Scientist: How does a small protein grip a site where exposed strands mix greasy side chains with histidines, and arginines line the margins? The target is an IS200/IS605 family transposase from a Gemmatimonadota bacterium, and the binder has 63 residues.

Target: MAAHSFVWIRVHCIWTTYRRQPWLDTDWRHQLYRCLSGIARRKGALLLCAGGVQDHIHLYLSLPPDRSIASLVNALKANSCRWIHATFPRRRLSAWQTGYAAFSVSKRSEQRLMSYILNQEAHHRREELQREMERFLDRHGLRPGASPGVLAASPRA

Starting binder: DDDDENKKVVKLMAEILEELKKVYGPEILNFEVEDGLVMVDVKPSAMNEIMDILFEEVEEELQ

In silico complex, binder last:
């Protein structure tokens, strides 16, 4: 984490198999999760939780500040599909559906923001002074990651 | 020190999943934790319900 930034981004991603075809079988599903974990790590993200059934998966991801969720999902889908085809030649028709759902998982905390602000006040002229900006960002539930493409399930805050 | 924060989230998930397993039973819900990754195994009929509960409870505990 950068010395002057606090970034906490967690996302619940869901996507399905192509046309909901039920090819995600239980006998290798954990291998897929390990593959997805490796892909995420190579992209600077972390996969903290995975689950799935025959036709869709749920992922809980921690994102770095410099990676969009769209870029990460594209890498996860493309590279895992390639891995599936290489590892299971009989599954070369297995594919993911285009699209995904993503919901922010907020760590909404007035105390967390206040702690960040207090640390900045100790260094006020030499780092940054952003109380007006952070007041604007957070006060009344404005931090729930209002991503344009996938706000349907919006954070509870 | 993101590693410490991530370990706390994984531990929280495992705690929530242990409680959910008591409610649903091992036929419906099981899980493993491996190298900081929680892998959840749920019967299809309960998958969305259980994952929603898990991630909602994680969000509540992190507020």
């Amino acid at each position: 984490m950068a010395a002057h930034s606090f970034v906490w981004i967690r996302v619940h991603c869901i996507w399905t198999t192509y046309r909901r075809q039920p090819w995600l079988d239980t006998d290798w599903r954990h291998q897929l999760y390990r593959c997805l974990s490796g892909i995420a790590r190579r992209k600077g993200a972390l996969l903290l939780c995975a689950g799935g059934v025959q036709d869709h998966i749920h992922l809980y991801l921690s994102l770095p500040p410099d990676r969009s969720i769209a870029s990460l999902v594209n890498a996860l889908k493309a590279n895992s599909c390639r891995w599936i085809h290489a590892t299971f030649p009989r599954r070369r028709l297995s594919a993911w559906q285009t699209g995904y759902a993503a919901f922010s998982v907020s760590k909404r905390s007035e105390q967390r923001l206040m702690s960040y602000i207090l640390n900045q006040e100790a260094h006020h002229r030499r780092e940054e002074l952003q109380r007006e900006m952070e007041r604007f960002l957070d006060r009344h539930g404005l931090r729930p990651g209002a991503s344009p493409g996938v706000l349907a399930a919006s954070p509870r805050a | 020190d993101d590693d410490d924060e991530n370990k706390k989230v994984v531990k929280l998930m495992a705690e929530i999943l242990e409680e959910l397993k008591k409610v649903y039973g091992p036929e419906i819900l099981n899980f493993e934790v491996e190298d900081g990754l929680v892998m959840v195994d749920v019967k299809p009929s309960a998958m969305n319900e259980i994952m929603d509960i898990l991630f909602e409870e994680v969000e509540e505990e992190l507020q």

Colleague: It has to cover the nonpolar patches without stranding polar groups. In the starting model, its second strand pairs with the target's backbone while two helices lie against the sheet. All structures and outcomes here are computed, not measured.

Scientist: The first round is M13→K, in the binder's first helix, where methionine rests on target C49 and Y60. Tighter or looser?

Colleague: Much looser, by prediction. No reliable pose emerges, probably because lysine brings charge into a nonpolar patch.

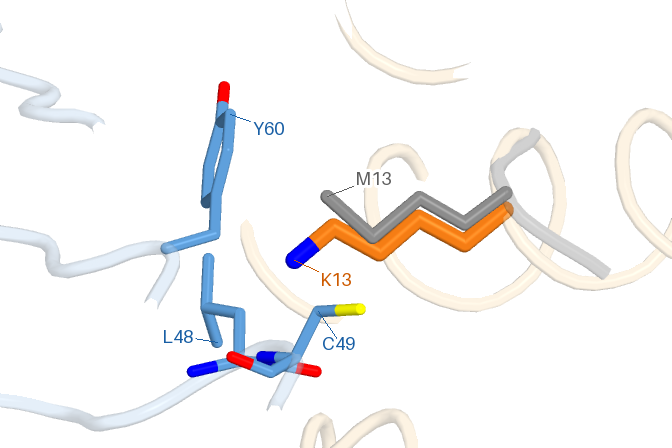
M13→K overlaid on the earlier pose near L48, C49 and Y60, with the old side chain gray, the new orange and target residues blue. Only one of the repeated predictions is pictured each time, with dashes for its possible hydrogen bonds; the text counts only contacts that most of the models share.

Scientist: Next is V10→L + V40→I + P44→V. V10 grazes target L48, V40 pairs with A50's backbone, and P44 touches V53. Does this variant at least match the running best?

Colleague: No, it is predicted to fall far short. Those contacts persist and I40 adds target C49, but the pose shifts and binder V9 loses L48. No single replacement can be blamed.

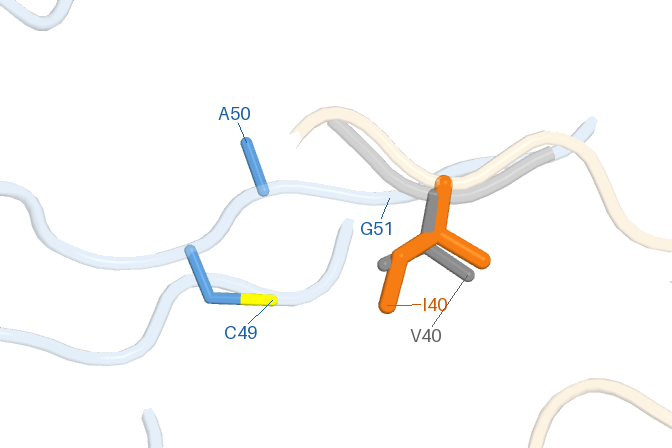
V40→I near target C49, A50 and G51, with the old binder overlaid on the new pose.

Scientist: Binder N48, in the second helix, hydrogen-bonds to target H56 and H58. True or false: with N48→D, the binder binds less well.

Colleague: False; predicted binding improves, and this becomes the running best. Both bonds remain in a shifted pose. A carboxylate may be the stronger partner for histidine.

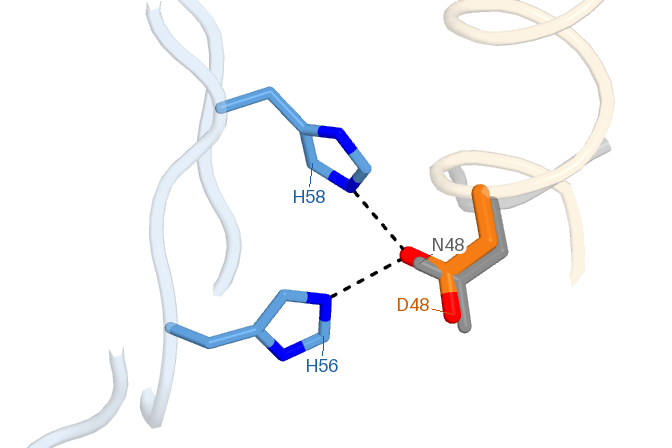
N48→D beside target H56 and H58.

Scientist: Would you expect E5→D + G36→N + M51→L to destabilise the complex? E5 touches target W8 and forms salt bridges with R108 and R112, loop residue G36 skims L47 and L48, and M51 rests on H58.

Colleague: Yes, likely by a lot. The pose moves and D5 has no steady partner, while N36 and L51 keep their predecessors' contacts. The lost salt bridges are only one suspect.

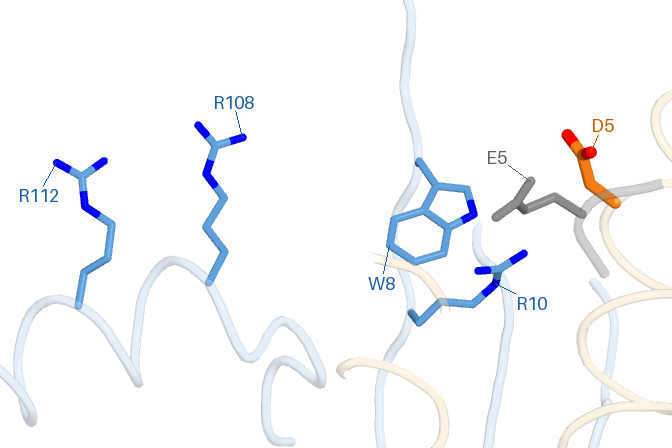
E5→D with target W8, R10, R108 and R112.

Scientist: Binder D52, in the second helix, only brushes target H12. Tighter or looser after D52→S?

Colleague: Far looser in the prediction, with no dependable pose. So faint a contact doesn't explain that, though the negative charge might matter.

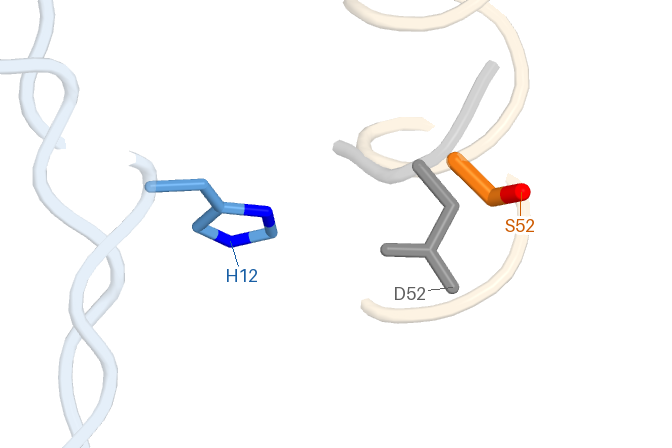
D52→S near target H12, overlaid on the earlier pose.

Scientist: Nearby L54 hardly reaches target C49. Does L54→I keep up with the running best?

Colleague: Yes, it roughly matches it in the model, but isn't carried forward. I54 has no steady contact. As the pose shifts, binder F55 gains target L59 and binder E32 loses its hydrogen bond to H30, perhaps an even trade.

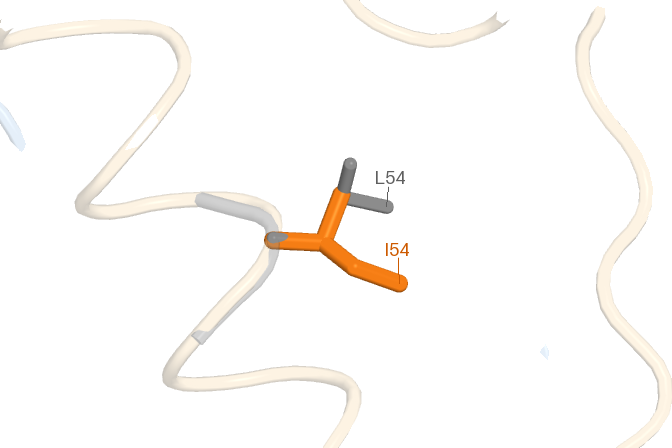
L54→I, with the old binder overlaid on the new pose and no target residue close enough to draw.

Scientist: Its neighbour I53 makes no lasting target contact. True or false: I53→K weakens binding.

Colleague: False; it is predicted to bind better, and becomes the running best. K53 has no steady partner either, so contacts offer no explanation. Lysine may simply suit the surface of an acidic helix.

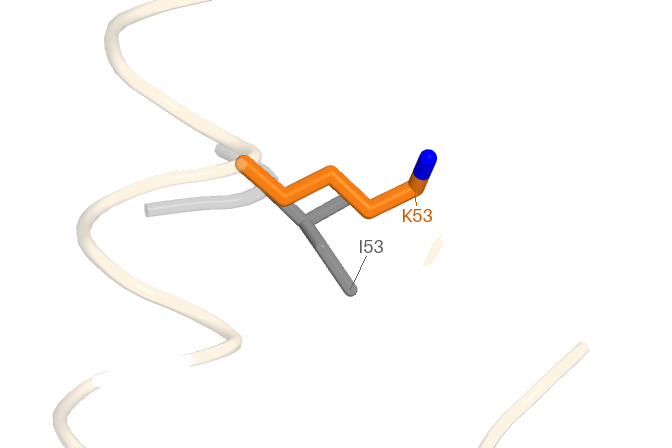
I53→K, with no target residue close enough to draw.

Scientist: On the same helix, F55 sits against target H12, C49 and Y60. Would F55→Y destabilise the complex?

Colleague: Yes, a large destabilisation is predicted. Tyrosine keeps H12 and Y60 but loses C49. Its hydroxyl probably fits poorly in this nonpolar spot.

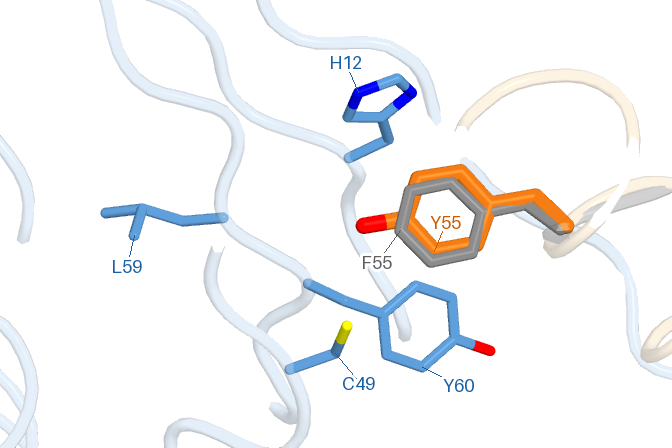
F55→Y among target H12, C49, L59 and Y60, with the old binder overlaid on the new pose.

Scientist: Binder M47 lies across target G51, G52, V53 and H58. Tighter or looser with M47→S?

Colleague: Looser, the model says. Serine only skims V53, H56 and H58. Glycines leave room above the strand, which a long side chain presumably fills better.

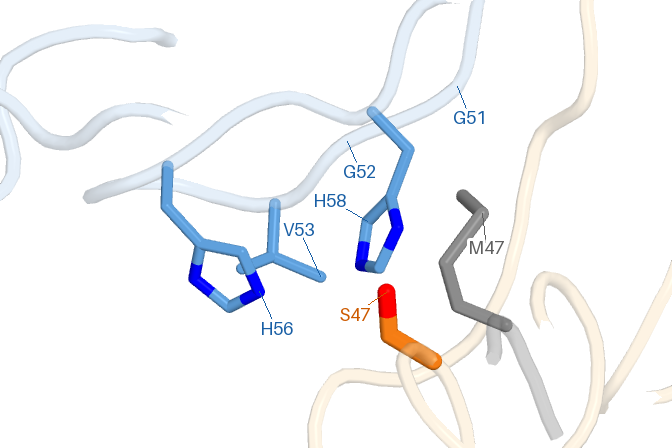
M47→S near target G51, G52, V53, H56 and H58.

Scientist: Now take V9→T + M13→L + M47→S. V9 touches target L48, M13 touches C49 and Y60, and M47 covers that glycine stretch. Is this as good as the running best?

Colleague: No, its predicted binding falls short. T9 adds Y60 and a hydrogen bond to R10, and L13 meets L48 and C49, but S47 again makes only glancing contact. That replacement loses on its own, so it could account for this.

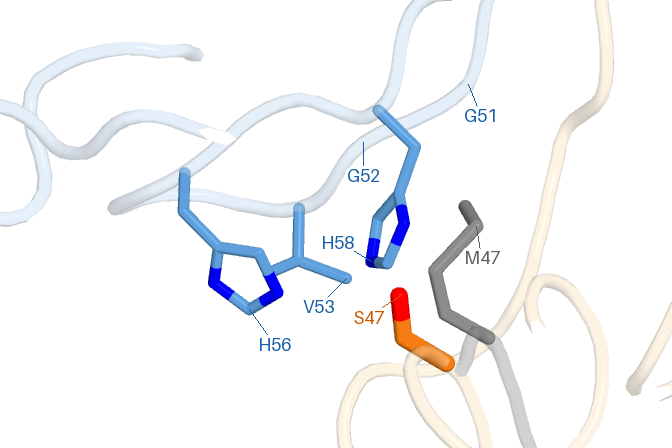
M47→S in the combined variant, near target G51, G52, V53, H56 and H58.

Scientist: Strand residue L37 nestles against target Y33, L47 and C49, M47 spans G51 to V53, and E59 contacts V105 and S106. True or false: L37→E + M47→A + E59→D binds less well.

Colleague: True, far less well by prediction. The binder adopts a different pose, with E37 pairing with target R91 but close to acidic D25, A47 on R92, and D59 at Y18 and R19. Losing two hydrophobic anchors together plausibly undoes the original fit.

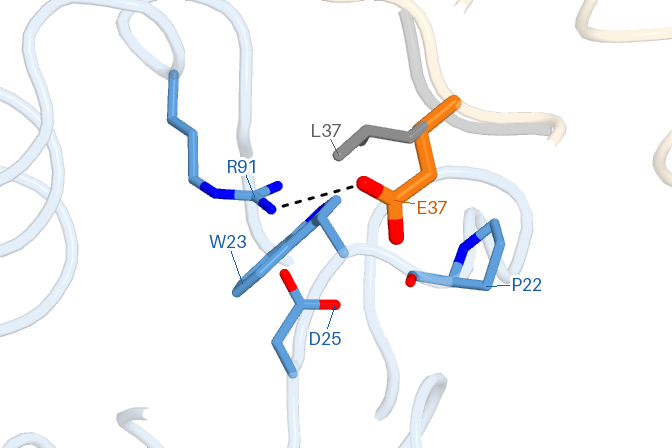
L37→E near target P22, W23, D25 and R91, with the old binder overlaid on the new pose.

Scientist: Would D41→E + M51→F + F55→Y destabilise the complex? D41 hydrogen-bonds to target H30, M51 touches H58, and F55 meets H12, C49 and Y60.

Colleague: Yes, severely, according to the model. E41 loses its bond and Y55 loses C49. F51 adds target G51, but binder D48 gives up both histidine bonds. F55→Y is costly alone, so the other two are hard to judge.

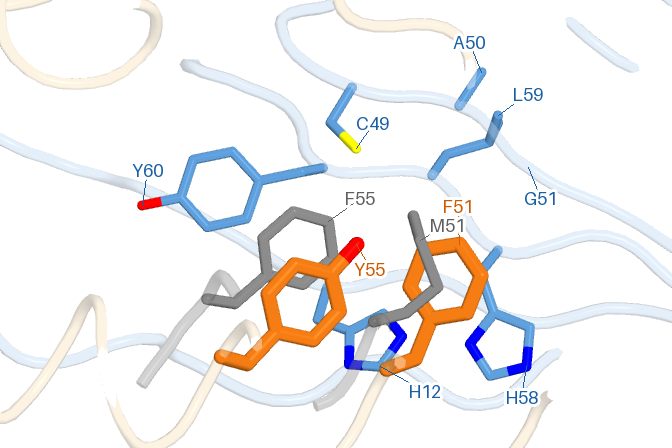
F55→Y and M51→F near target H12, C49, G51, H58 and Y60.

Scientist: Consider E5→D + M13→L + P44→Y. In the running best, E5 pairs with target R112, M13 touches C49 and Y60, and P44 touches V53. Tighter or looser?

Colleague: Tighter, as predicted, and all three are carried forward. D5 has no steady contact, and L13 lies on L48 and Y60. Y44 spreads over V53, Q54 and D55 and hydrogen-bonds to R20 and D55. That reach may help, though the credit can't be divided.

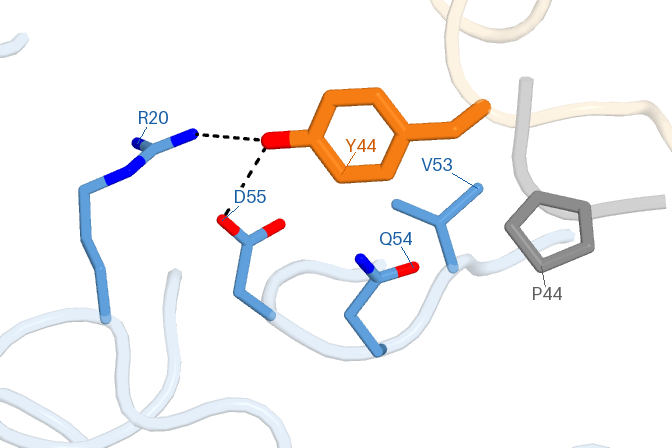
P44→Y with target R20, V53, Q54 and D55.

Scientist: Binder L37 still sits against target Y33, L47 and C49. Does L37→R hold level with the running best?

Colleague: No, it is predicted to fall far below, without a credible pose. Both charges have now fared badly here, glutamate in combination, which suggests a need for hydrophobic packing.

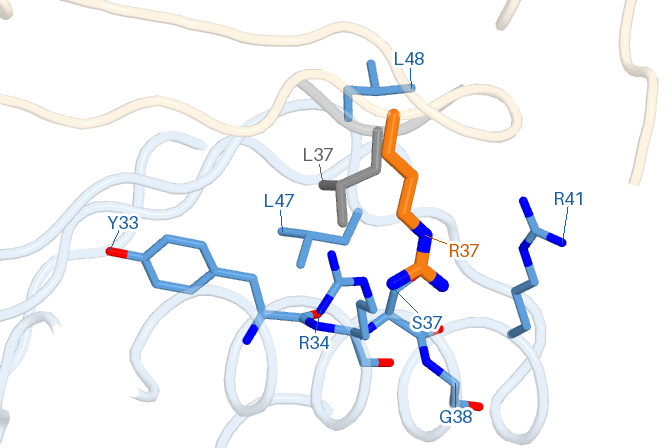
L37→R overlaid on the earlier pose near target Y33, R34, R41, L47 and L48.

Scientist: Binder Y44 covers target V53 to D55 and bonds to R20 and D55. True or false: Y44→H loosens binding.

Colleague: True, predicted binding drops. Histidine keeps only V53, probably lacking the reach for those hydrogen bonds. That supports a real contribution from tyrosine.

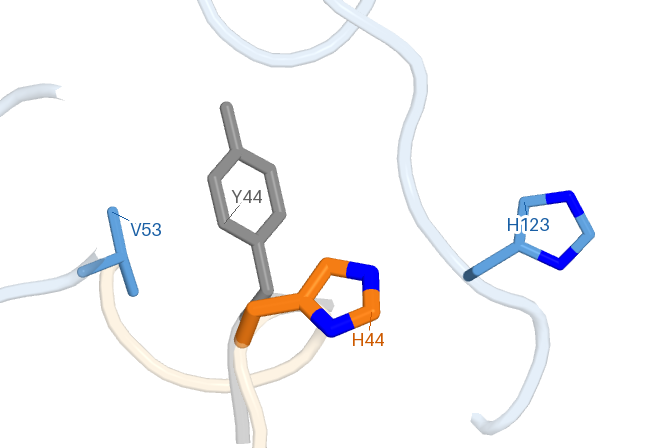
Y44→H with target V53 and H123, with the old binder overlaid on the new pose.

Scientist: Binder D41, on the pairing strand, hydrogen-bonds to target H30. Would you expect D41→S to destabilise the complex?

Colleague: Yes, it is likely destabilised. Serine scarcely reaches H30, and the first helix loses several contacts. Since longer glutamate also misses the bond, aspartate's length seems to fit.

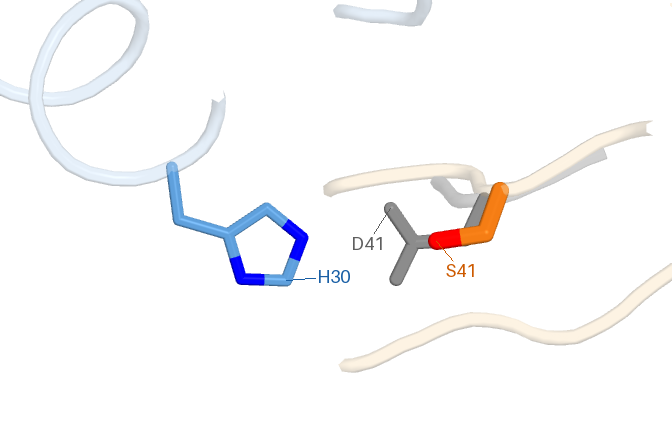
D41→S beside target H30.

Scientist: What about L13→Q + V38→I + M51→R? L13 touches target L48 and Y60, V38 touches C49 and pairs with the backbone of L48 and A50, and M51 rests on H58. Tighter or looser?

Colleague: Much looser in the model, with no trustworthy pose. Polar groups at two packing positions are a plausible cause, but none of the three is isolated.

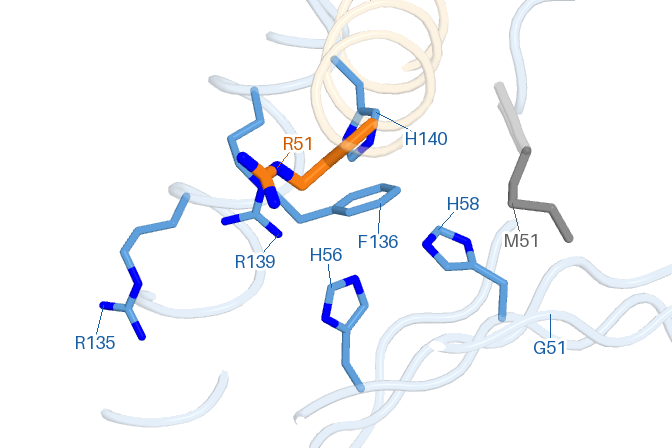
M51→R overlaid on the earlier pose near target H56, H58, R135, R139 and H140.

Scientist: Which design is best overall?

Colleague: The one carrying E5→D + M13→L + P44→Y + N48→D + I53→K. It is predicted to bind far better than the start, with a confidently modelled interface.

Final binder: DDDDDNKKVVKLLAEILEELKKVYGPEILNFEVEDGLVMVDVKYSAMDEIMDKLFEEVEEELQ

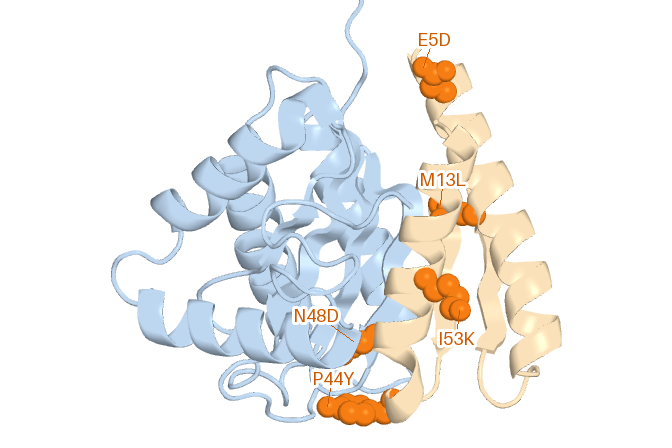
The whole final complex, with the target pale blue, the binder pale orange and side chains that differ from the start as orange spheres.

Scientist: So what does this target want?

Colleague: The predictions favor a strand paired through binder V38 and V40 to target L48 and A50, surrounded by nonpolar side chains: leucine or methionine at binder position 13, leucine at 37, methionine at 47 and phenylalanine at 55. Methionine at 51 stays too, though it is never replaced alone. They favor aspartates at 41 and 48 for the target's histidines, and tyrosine at 44 to reach target R20 and D55. Aspartate at 52 and lysine at 53 are also preferred, for less clear reasons. They disfavor charge at 13 or 37, a hydroxyl on the ring at 55, and shorter side chains at 41, 44 or 47.